Engineer: What is the target?

Analyst: It is a bacterial HicB family protein, or possibly one domain of it. The site combines the face of a helix with neighbouring loops and strands, offering hydrophobic side chains alongside several acidic ones.

Engineer: The target sequence is: MKTSDRYLKIVEWSEEDQCYVGTCPGLMLGGIHGDEEAKVYRELCQVVEEWIDIYEQDGEPLPEATAGREYSGKFVVRVGQDLHKALAIGAMRHGESLNEHCVHLLREERARYGENKRAQRISGRARPSRKR

The starting binder, a nanobody, is: QVQLQESGGGLEQPGGSLRLSCATSGVLYRLKDLGWYRQAPGKQRELVATFKRGGRIDYADFVEGRFTISRDNAKNTVYLQMNGLRPEDTAVYYCHALIYDPSRRKDEDYWGQGTQVTVSS

Analyst: Numbering runs sequentially along each chain, without an antibody scheme. All structures and effects on binding here are computed predictions, not laboratory measurements. Each variant is compared with the parent sequence, meaning the best design so far.

Engineer: Is the interaction likely to be reinforced by changing glycine 54 to leucine in CDR2?

Analyst: No, likely undermined. The binder's Gly54 makes a backbone hydrogen bond to target Tyr55, and with leucine there is no reliable pose. That close approach may leave little room for a side chain.

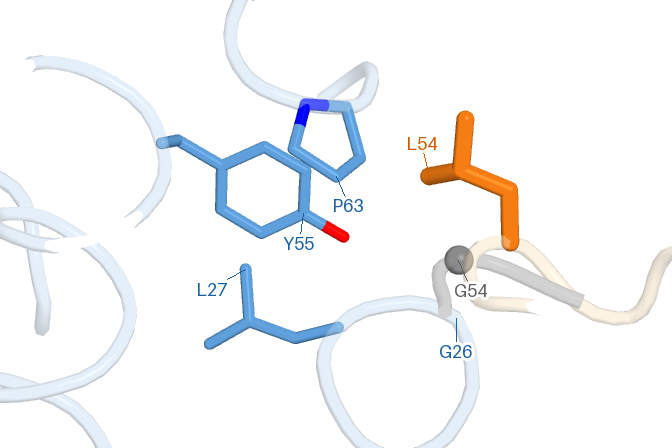
Glycine 54 to leucine near target Gly26, Leu27 and Tyr55, with the old side chain gray, the new one orange and target residues blue. The close-ups each come from a single predicted structure, whose polar contacts are dashed; only those that persist from model to model count as bonds in the text.

Engineer: What is predicted for arginine 30 to isoleucine, aspartate 33 to threonine and lysine 52 to aspartate together?

Analyst: Complex formation is predicted to be strongly disfavoured. In CDR1, Arg30 forms a salt bridge with target Glu50, while Asp33 and CDR2's Lys52 only graze target Leu29. The variant finds no convincing placement, and the blame cannot be divided among its changes.

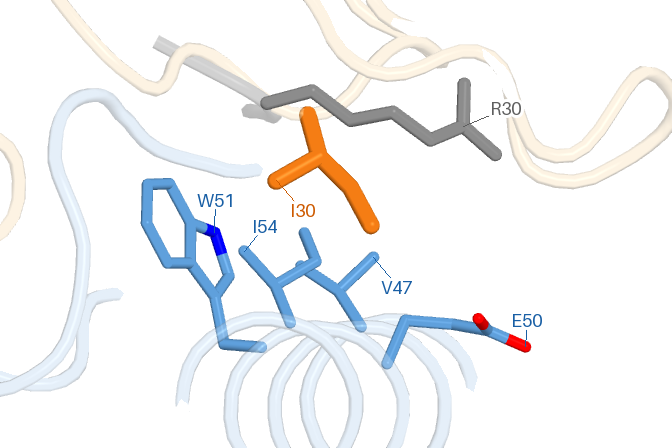
Arginine 30 to isoleucine near target Val47, Glu50, Trp51 and Ile54.

Engineer: Does leucine 31 to tryptophan make this a better binder?

Analyst: No, a much worse one in the prediction. CDR1's Leu31 rests against target Leu29, a simple hydrophobic pairing. With tryptophan the pose becomes uncertain, perhaps because the double ring is too bulky.

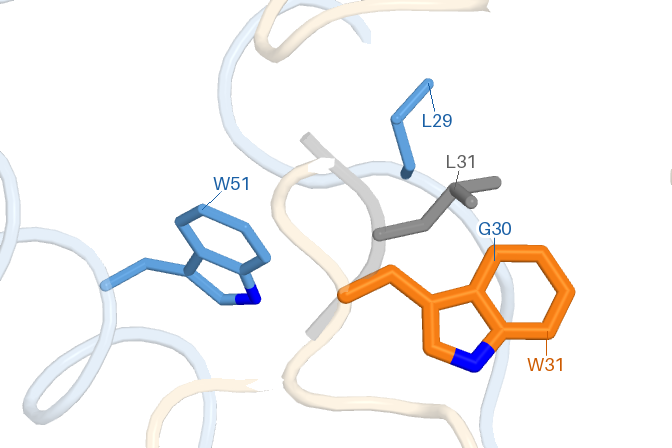
Leucine 31 to tryptophan near target Leu29, Gly30 and Trp51.

Engineer: Is combining leucine 28 to valine, leucine 31 to glutamate and tyrosine 100 to phenylalanine likely to harm binding?

Analyst: Yes, likely very harmful, with no dependable pose. In the parent sequence, Leu28 brushes target Gly30 and CDR3's Tyr100 lies against target Ile54. Putting a charge beside target Leu29 at position 31 is a plausible culprit, but it is not tested alone.

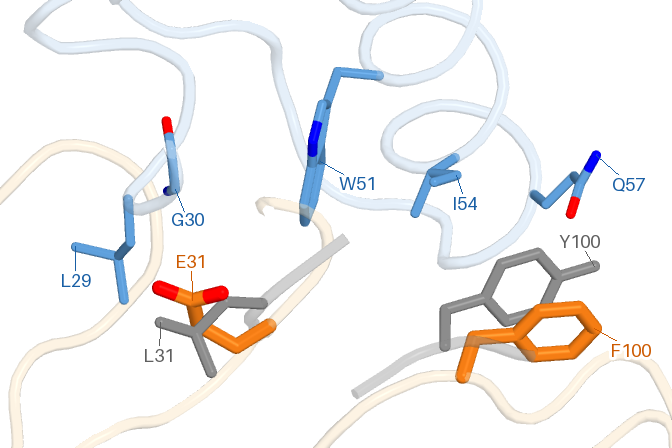
Leucine 31 to glutamate and tyrosine 100 to phenylalanine, overlaid on the earlier pose near target Leu29, Trp51 and Ile54.

Engineer: Is arginine 53 to isoleucine worth it?

Analyst: Not for binding; little difference is expected. CDR2's Arg53 lies against target Trp51 and Tyr55 and forms salt bridges with Asp58 and Glu60. Isoleucine gives up the bridges, keeps both aromatic contacts and adds target Leu29, so hydrophobic packing seems to compensate. The parent sequence stays.

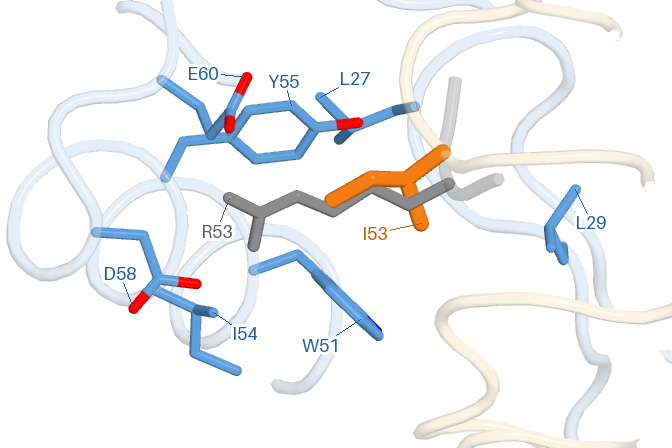
Arginine 53 to isoleucine near target Leu29, Trp51, Tyr55, Asp58 and Glu60.

Engineer: Would tyrosine 29 to isoleucine with glycine 54 to tyrosine reinforce the interaction?

Analyst: No, it is likely undermined. CDR1's Tyr29 sits against target Ile32 and Val47 and makes a backbone hydrogen bond to target Trp51. Losing its ring or crowding position 54 could each explain why the variant has no clear pose.

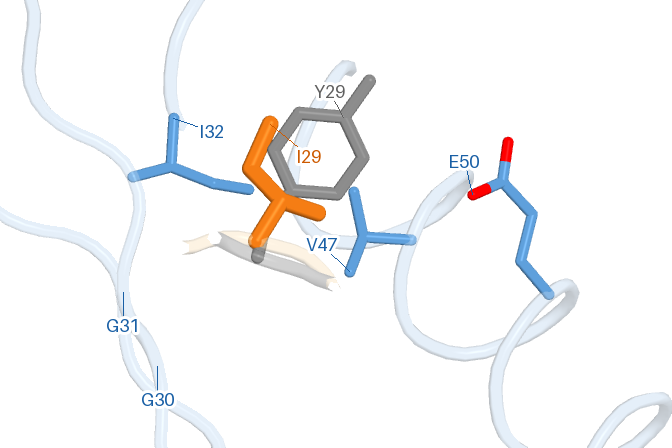
Tyrosine 29 to isoleucine near target Gly31, Ile32 and Val47.

Engineer: Predict the outcome of leucine 31 to glycine.

Analyst: Complex formation is predicted to be disfavoured. Glycine removes the side chain that meets target Leu29, and no trustworthy pose remains. Together with the tryptophan result, this suggests the position suits a medium-sized hydrophobic residue.

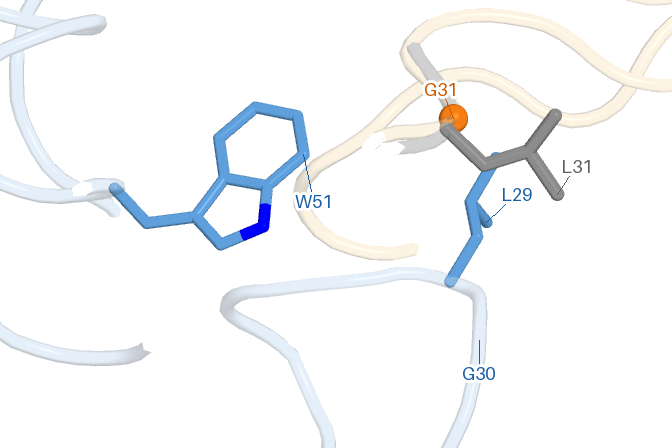
Leucine 31 to glycine near target Leu29, Gly30 and Trp51.

Engineer: Does arginine 30 to leucine improve the binder?

Analyst: Yes, it is predicted to. The salt bridge to target Glu50 goes, and Leu30 leans on target Trp51 instead. An exposed salt bridge competes with water and may be worth less than covering an aromatic ring. The earlier isoleucine here came with other changes, so it is no direct comparison. This becomes the parent sequence.

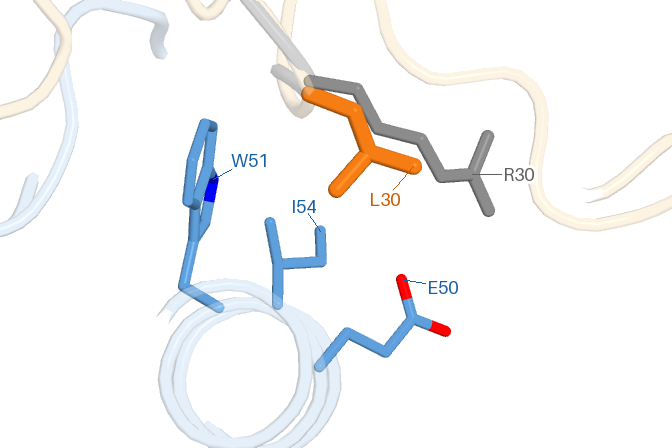
Arginine 30 to leucine near target Glu50, Trp51 and Ile54.

Engineer: Are lysine 32 to tyrosine and glycine 55 to isoleucine likely to hurt binding?

Analyst: Yes, likely severely. CDR1's Lys32 lies along target Trp51 and pairs its charge with Asp58, while CDR2's Gly55 just skims target Leu29. The variant cannot be placed with confidence. Tyrosine cannot make that salt bridge and isoleucine may strain the loop, but their effects are not separated.

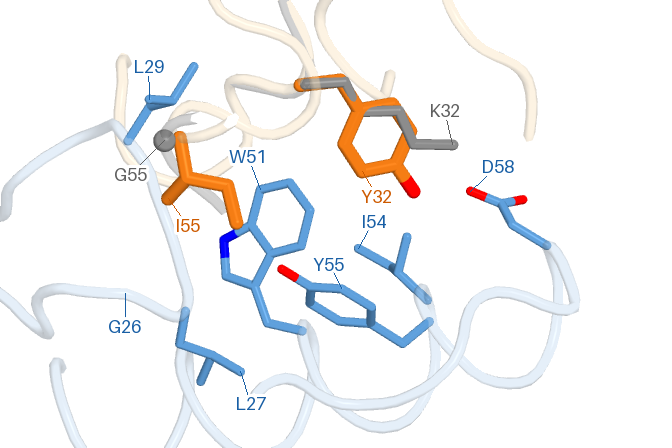
Lysine 32 to tyrosine and glycine 55 to isoleucine, overlaid on the earlier pose near target Leu29, Trp51 and Asp58.

Engineer: What about tyrosine 29 to isoleucine, glycine 55 to isoleucine and arginine 56 to valine? Worth it?

Analyst: Probably not; binding is predicted to fall sharply, again without a settled pose. The binder's Arg56 has no lasting target contact at this stage, whereas Tyr29 has its hydrophobic ones. Both isoleucines appear in earlier unfavourable variants, though neither appears alone.

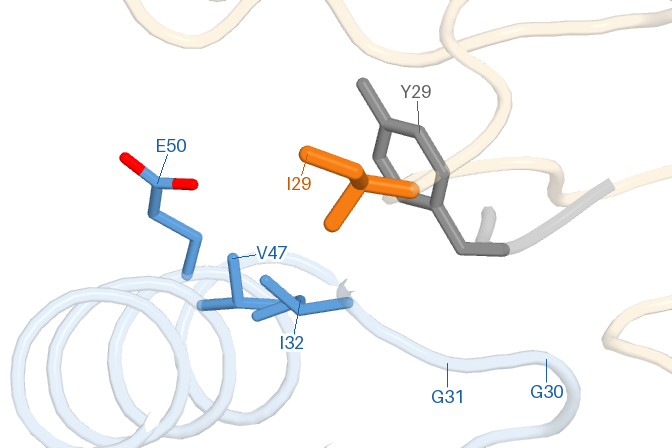
Tyrosine 29 to isoleucine near target Ile32, Val47 and Glu50.

Engineer: Is the interaction likely to be reinforced by arginine 53 to histidine with glycine 55 to aspartate?

Analyst: Yes, likely reinforced. His53 keeps the contacts with target Trp51 and Tyr55, replacing arginine's salt bridge to Asp58 with a hydrogen bond to Glu60. Asp55 now rests against target Gly26. Either change could supply the gain, and both are carried forward.

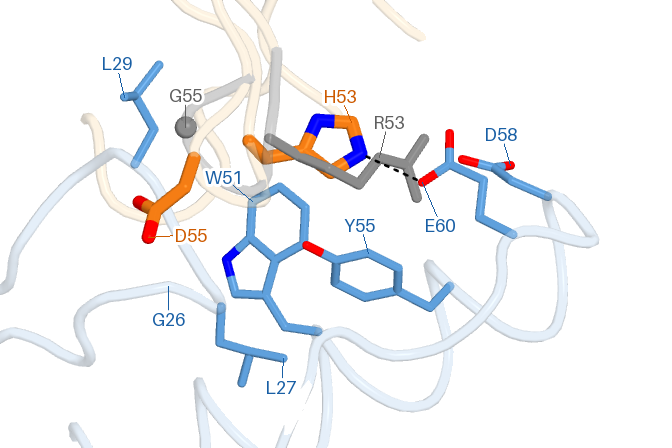
Arginine 53 to histidine and glycine 55 to aspartate near target Gly26, Trp51, Tyr55 and Glu60.

Engineer: What is the predicted outcome of histidine 53 to tyrosine?

Analyst: Complex formation is predicted to be favoured. Tyr53 still meets target Trp51 and Tyr55, but also lies against Asp58 and Glu60, with its hydrogen bond now going to Asp58. The binder's Arg56 comes into contact with Glu60 too. A larger ring with a polar tip seems to suit an aromatic patch edged by acids. Tyr53 joins the parent sequence.

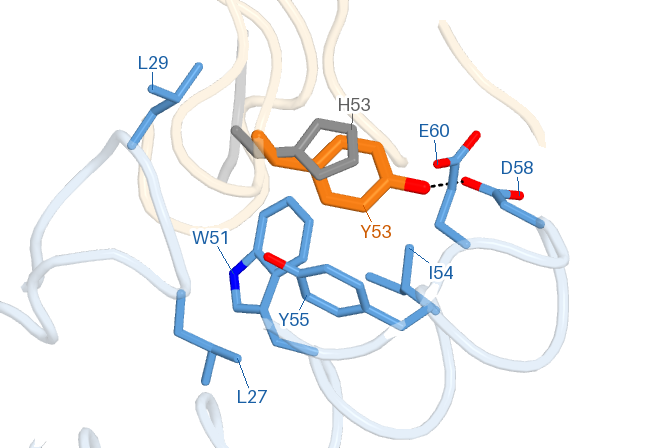
Histidine 53 to tyrosine near target Trp51, Tyr55, Asp58 and Glu60.

Engineer: Do leucine 98 to arginine and proline 102 to arginine, both in CDR3, make a better binder?

Analyst: No, it is predicted to be about the same. Neither original residue holds a steady contact, nor does Arg98. Arg102 gains a salt bridge with target Glu50, which the binder's Leu30 now also touches. As with Arg30, pairing with this acid appears to offer little. Neither change is kept.

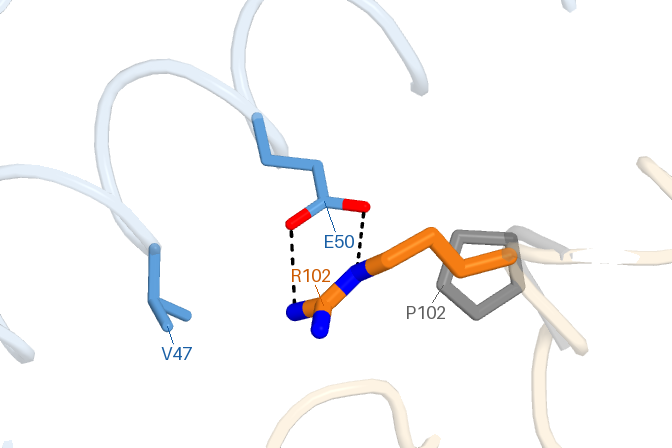
Proline 102 to arginine near target Val47 and Glu50.

Engineer: Is leucine 34 to tyrosine with tyrosine 53 to isoleucine likely to be harmful?

Analyst: Yes, likely very harmful. Position 34 in CDR1 only grazes target Leu29 either way. Ile53 touches target Leu29, Trp51 and Tyr55 but loses Asp58 and Glu60, while the binder's Asp55 and Arg56 lose their contacts. Isoleucine roughly matched arginine earlier, but here it replaces tyrosine, and the bulkier Tyr34 may contribute as well.

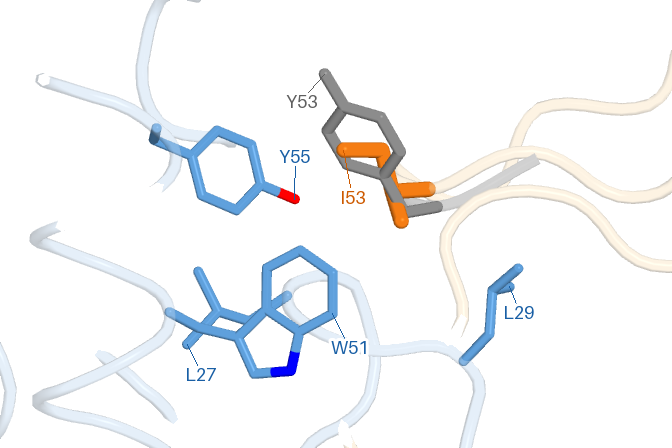
Tyrosine 53 to isoleucine near target Leu29, Trp51 and Tyr55, with the old binder overlaid on the new pose.

Engineer: Consider leucine 28 to glycine, aspartate 33 to glutamate and leucine 34 to valine, all in CDR1. Worth it?

Analyst: Probably, yes. A gain in binding is predicted, though the contacts do not explain it. Position 28 still only brushes target Gly30 and Gly31, positions 33 and 34 still skim target Leu29, and the binder's Leu30 loses its contact with Trp51. The loop may simply sit more comfortably. All are carried forward.

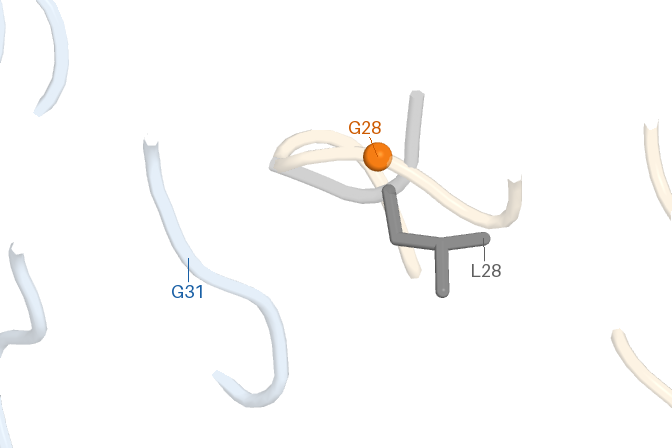
Leucine 28 to glycine near target Gly31.

Engineer: Is glycine 54 to serine likely to reinforce the interaction?

Analyst: No, likely to undermine it. Ser54 loses the backbone hydrogen bond to target Tyr55 and only grazes that residue and Glu60. The binder's Tyr53 takes over a backbone bond to Tyr55 but leaves Glu60, while Leu30 returns to Trp51. Even a small side chain seems to shift the loop.

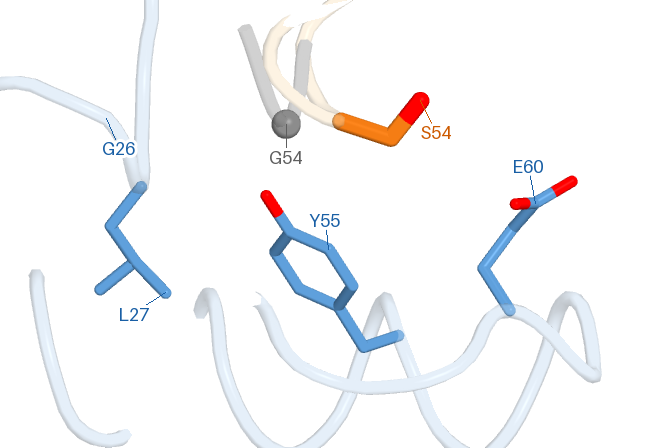
Glycine 54 to serine near target Gly26, Tyr55 and Glu60.

Engineer: And what is predicted for glycine 54 to aspartate?

Analyst: Complex formation is predicted to be disfavoured. Asp54 rests against target Tyr55 without the backbone hydrogen bond, and the binder's Tyr53 again loses Glu60. With leucine, serine and aspartate all faring worse, the position probably needs glycine's small size or backbone freedom.

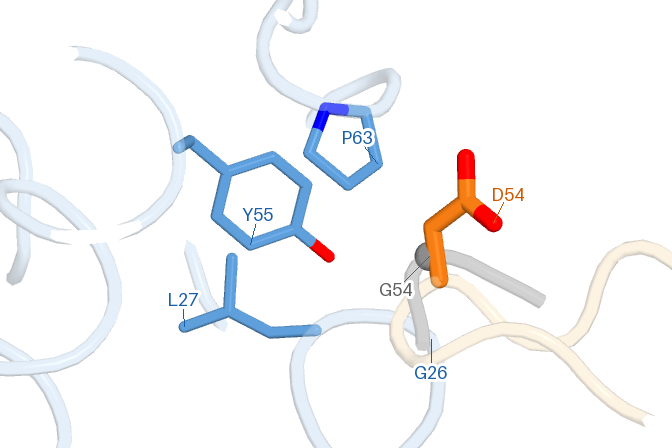
Glycine 54 to aspartate near target Gly26, Leu27 and Tyr55.

Engineer: Does tyrosine 53 to lysine make a better binder?

Analyst: No, a far worse one by prediction. Lys53 touches target Trp51 and Tyr55 and forms salt bridges with Asp58 and Glu60, and the binder's Leu30 regains Trp51. Yet tyrosine's packing against the acids and its hydrogen bond are gone. A thin, flexible chain apparently cannot replace the ring, even with complementary charge.

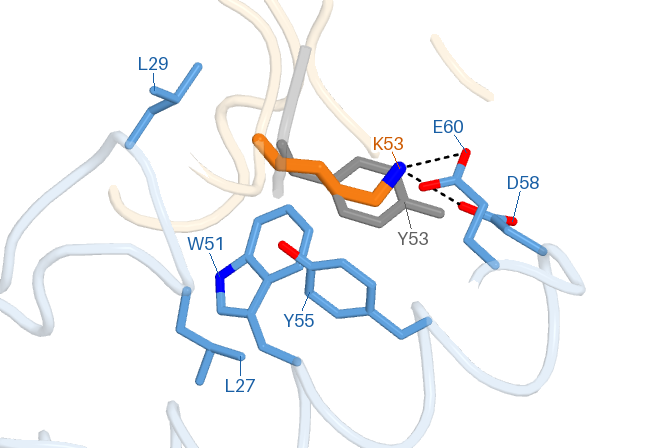
Tyrosine 53 to lysine near target Trp51, Tyr55, Asp58 and Glu60.

Engineer: Which design is best overall?

Analyst: The one carrying Gly28, Leu30, Glu33, Val34, Tyr53 and Asp55. It is predicted to bind far better than the start, with a confidently modelled interface.

Its sequence is: QVQLQESGGGLEQPGGSLRLSCATSGVGYLLKEVGWYRQAPGKQRELVATFKYGDRIDYADFVEGRFTISRDNAKNTVYLQMNGLRPEDTAVYYCHALIYDPSRRKDEDYWGQGTQVTVSS

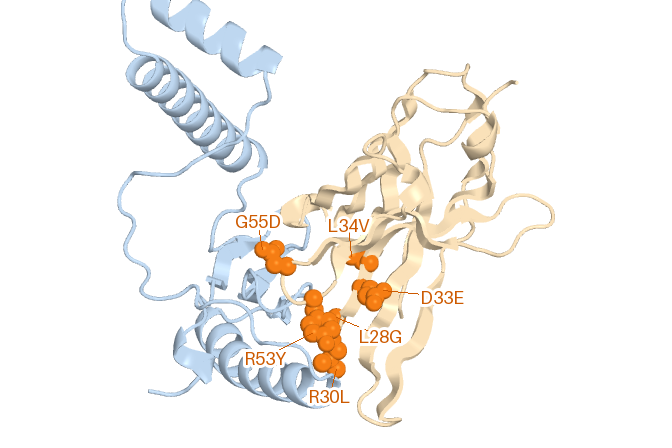
The final complex, with the target pale blue, the binder pale orange and side chains that differ from the start as orange spheres.

Engineer: So what does this target want from a binder?

Analyst: The predictions favour covering its hydrophobic surface, with polar contacts around the edge. The clearest preferences in the binder are Tyr53 against target Trp51 and Tyr55, hydrogen bonded to Asp58; Gly54 for the backbone bond to Tyr55; and a medium-sized hydrophobic Leu31 against target Leu29. Leucine is also favoured over arginine at position 30, although its Trp51 contact does not persist.

Other contacts look worth preserving but are not tested individually. The binder's Tyr29 covers target Ile32 and Val47, Lys32 spans Trp51 and Asp58, and Tyr100 meets Ile54. Its Asp55 rests on target Gly26, Arg56 pairs with Glu60, and Phe51 and framework Arg71 engage target Leu29.

The predictions argue against a side chain at binder position 54, a much larger or smaller residue at 31, and trading the ring at 53 for lysine. Although the site is acidic, adding salt bridges does not by itself improve predicted binding.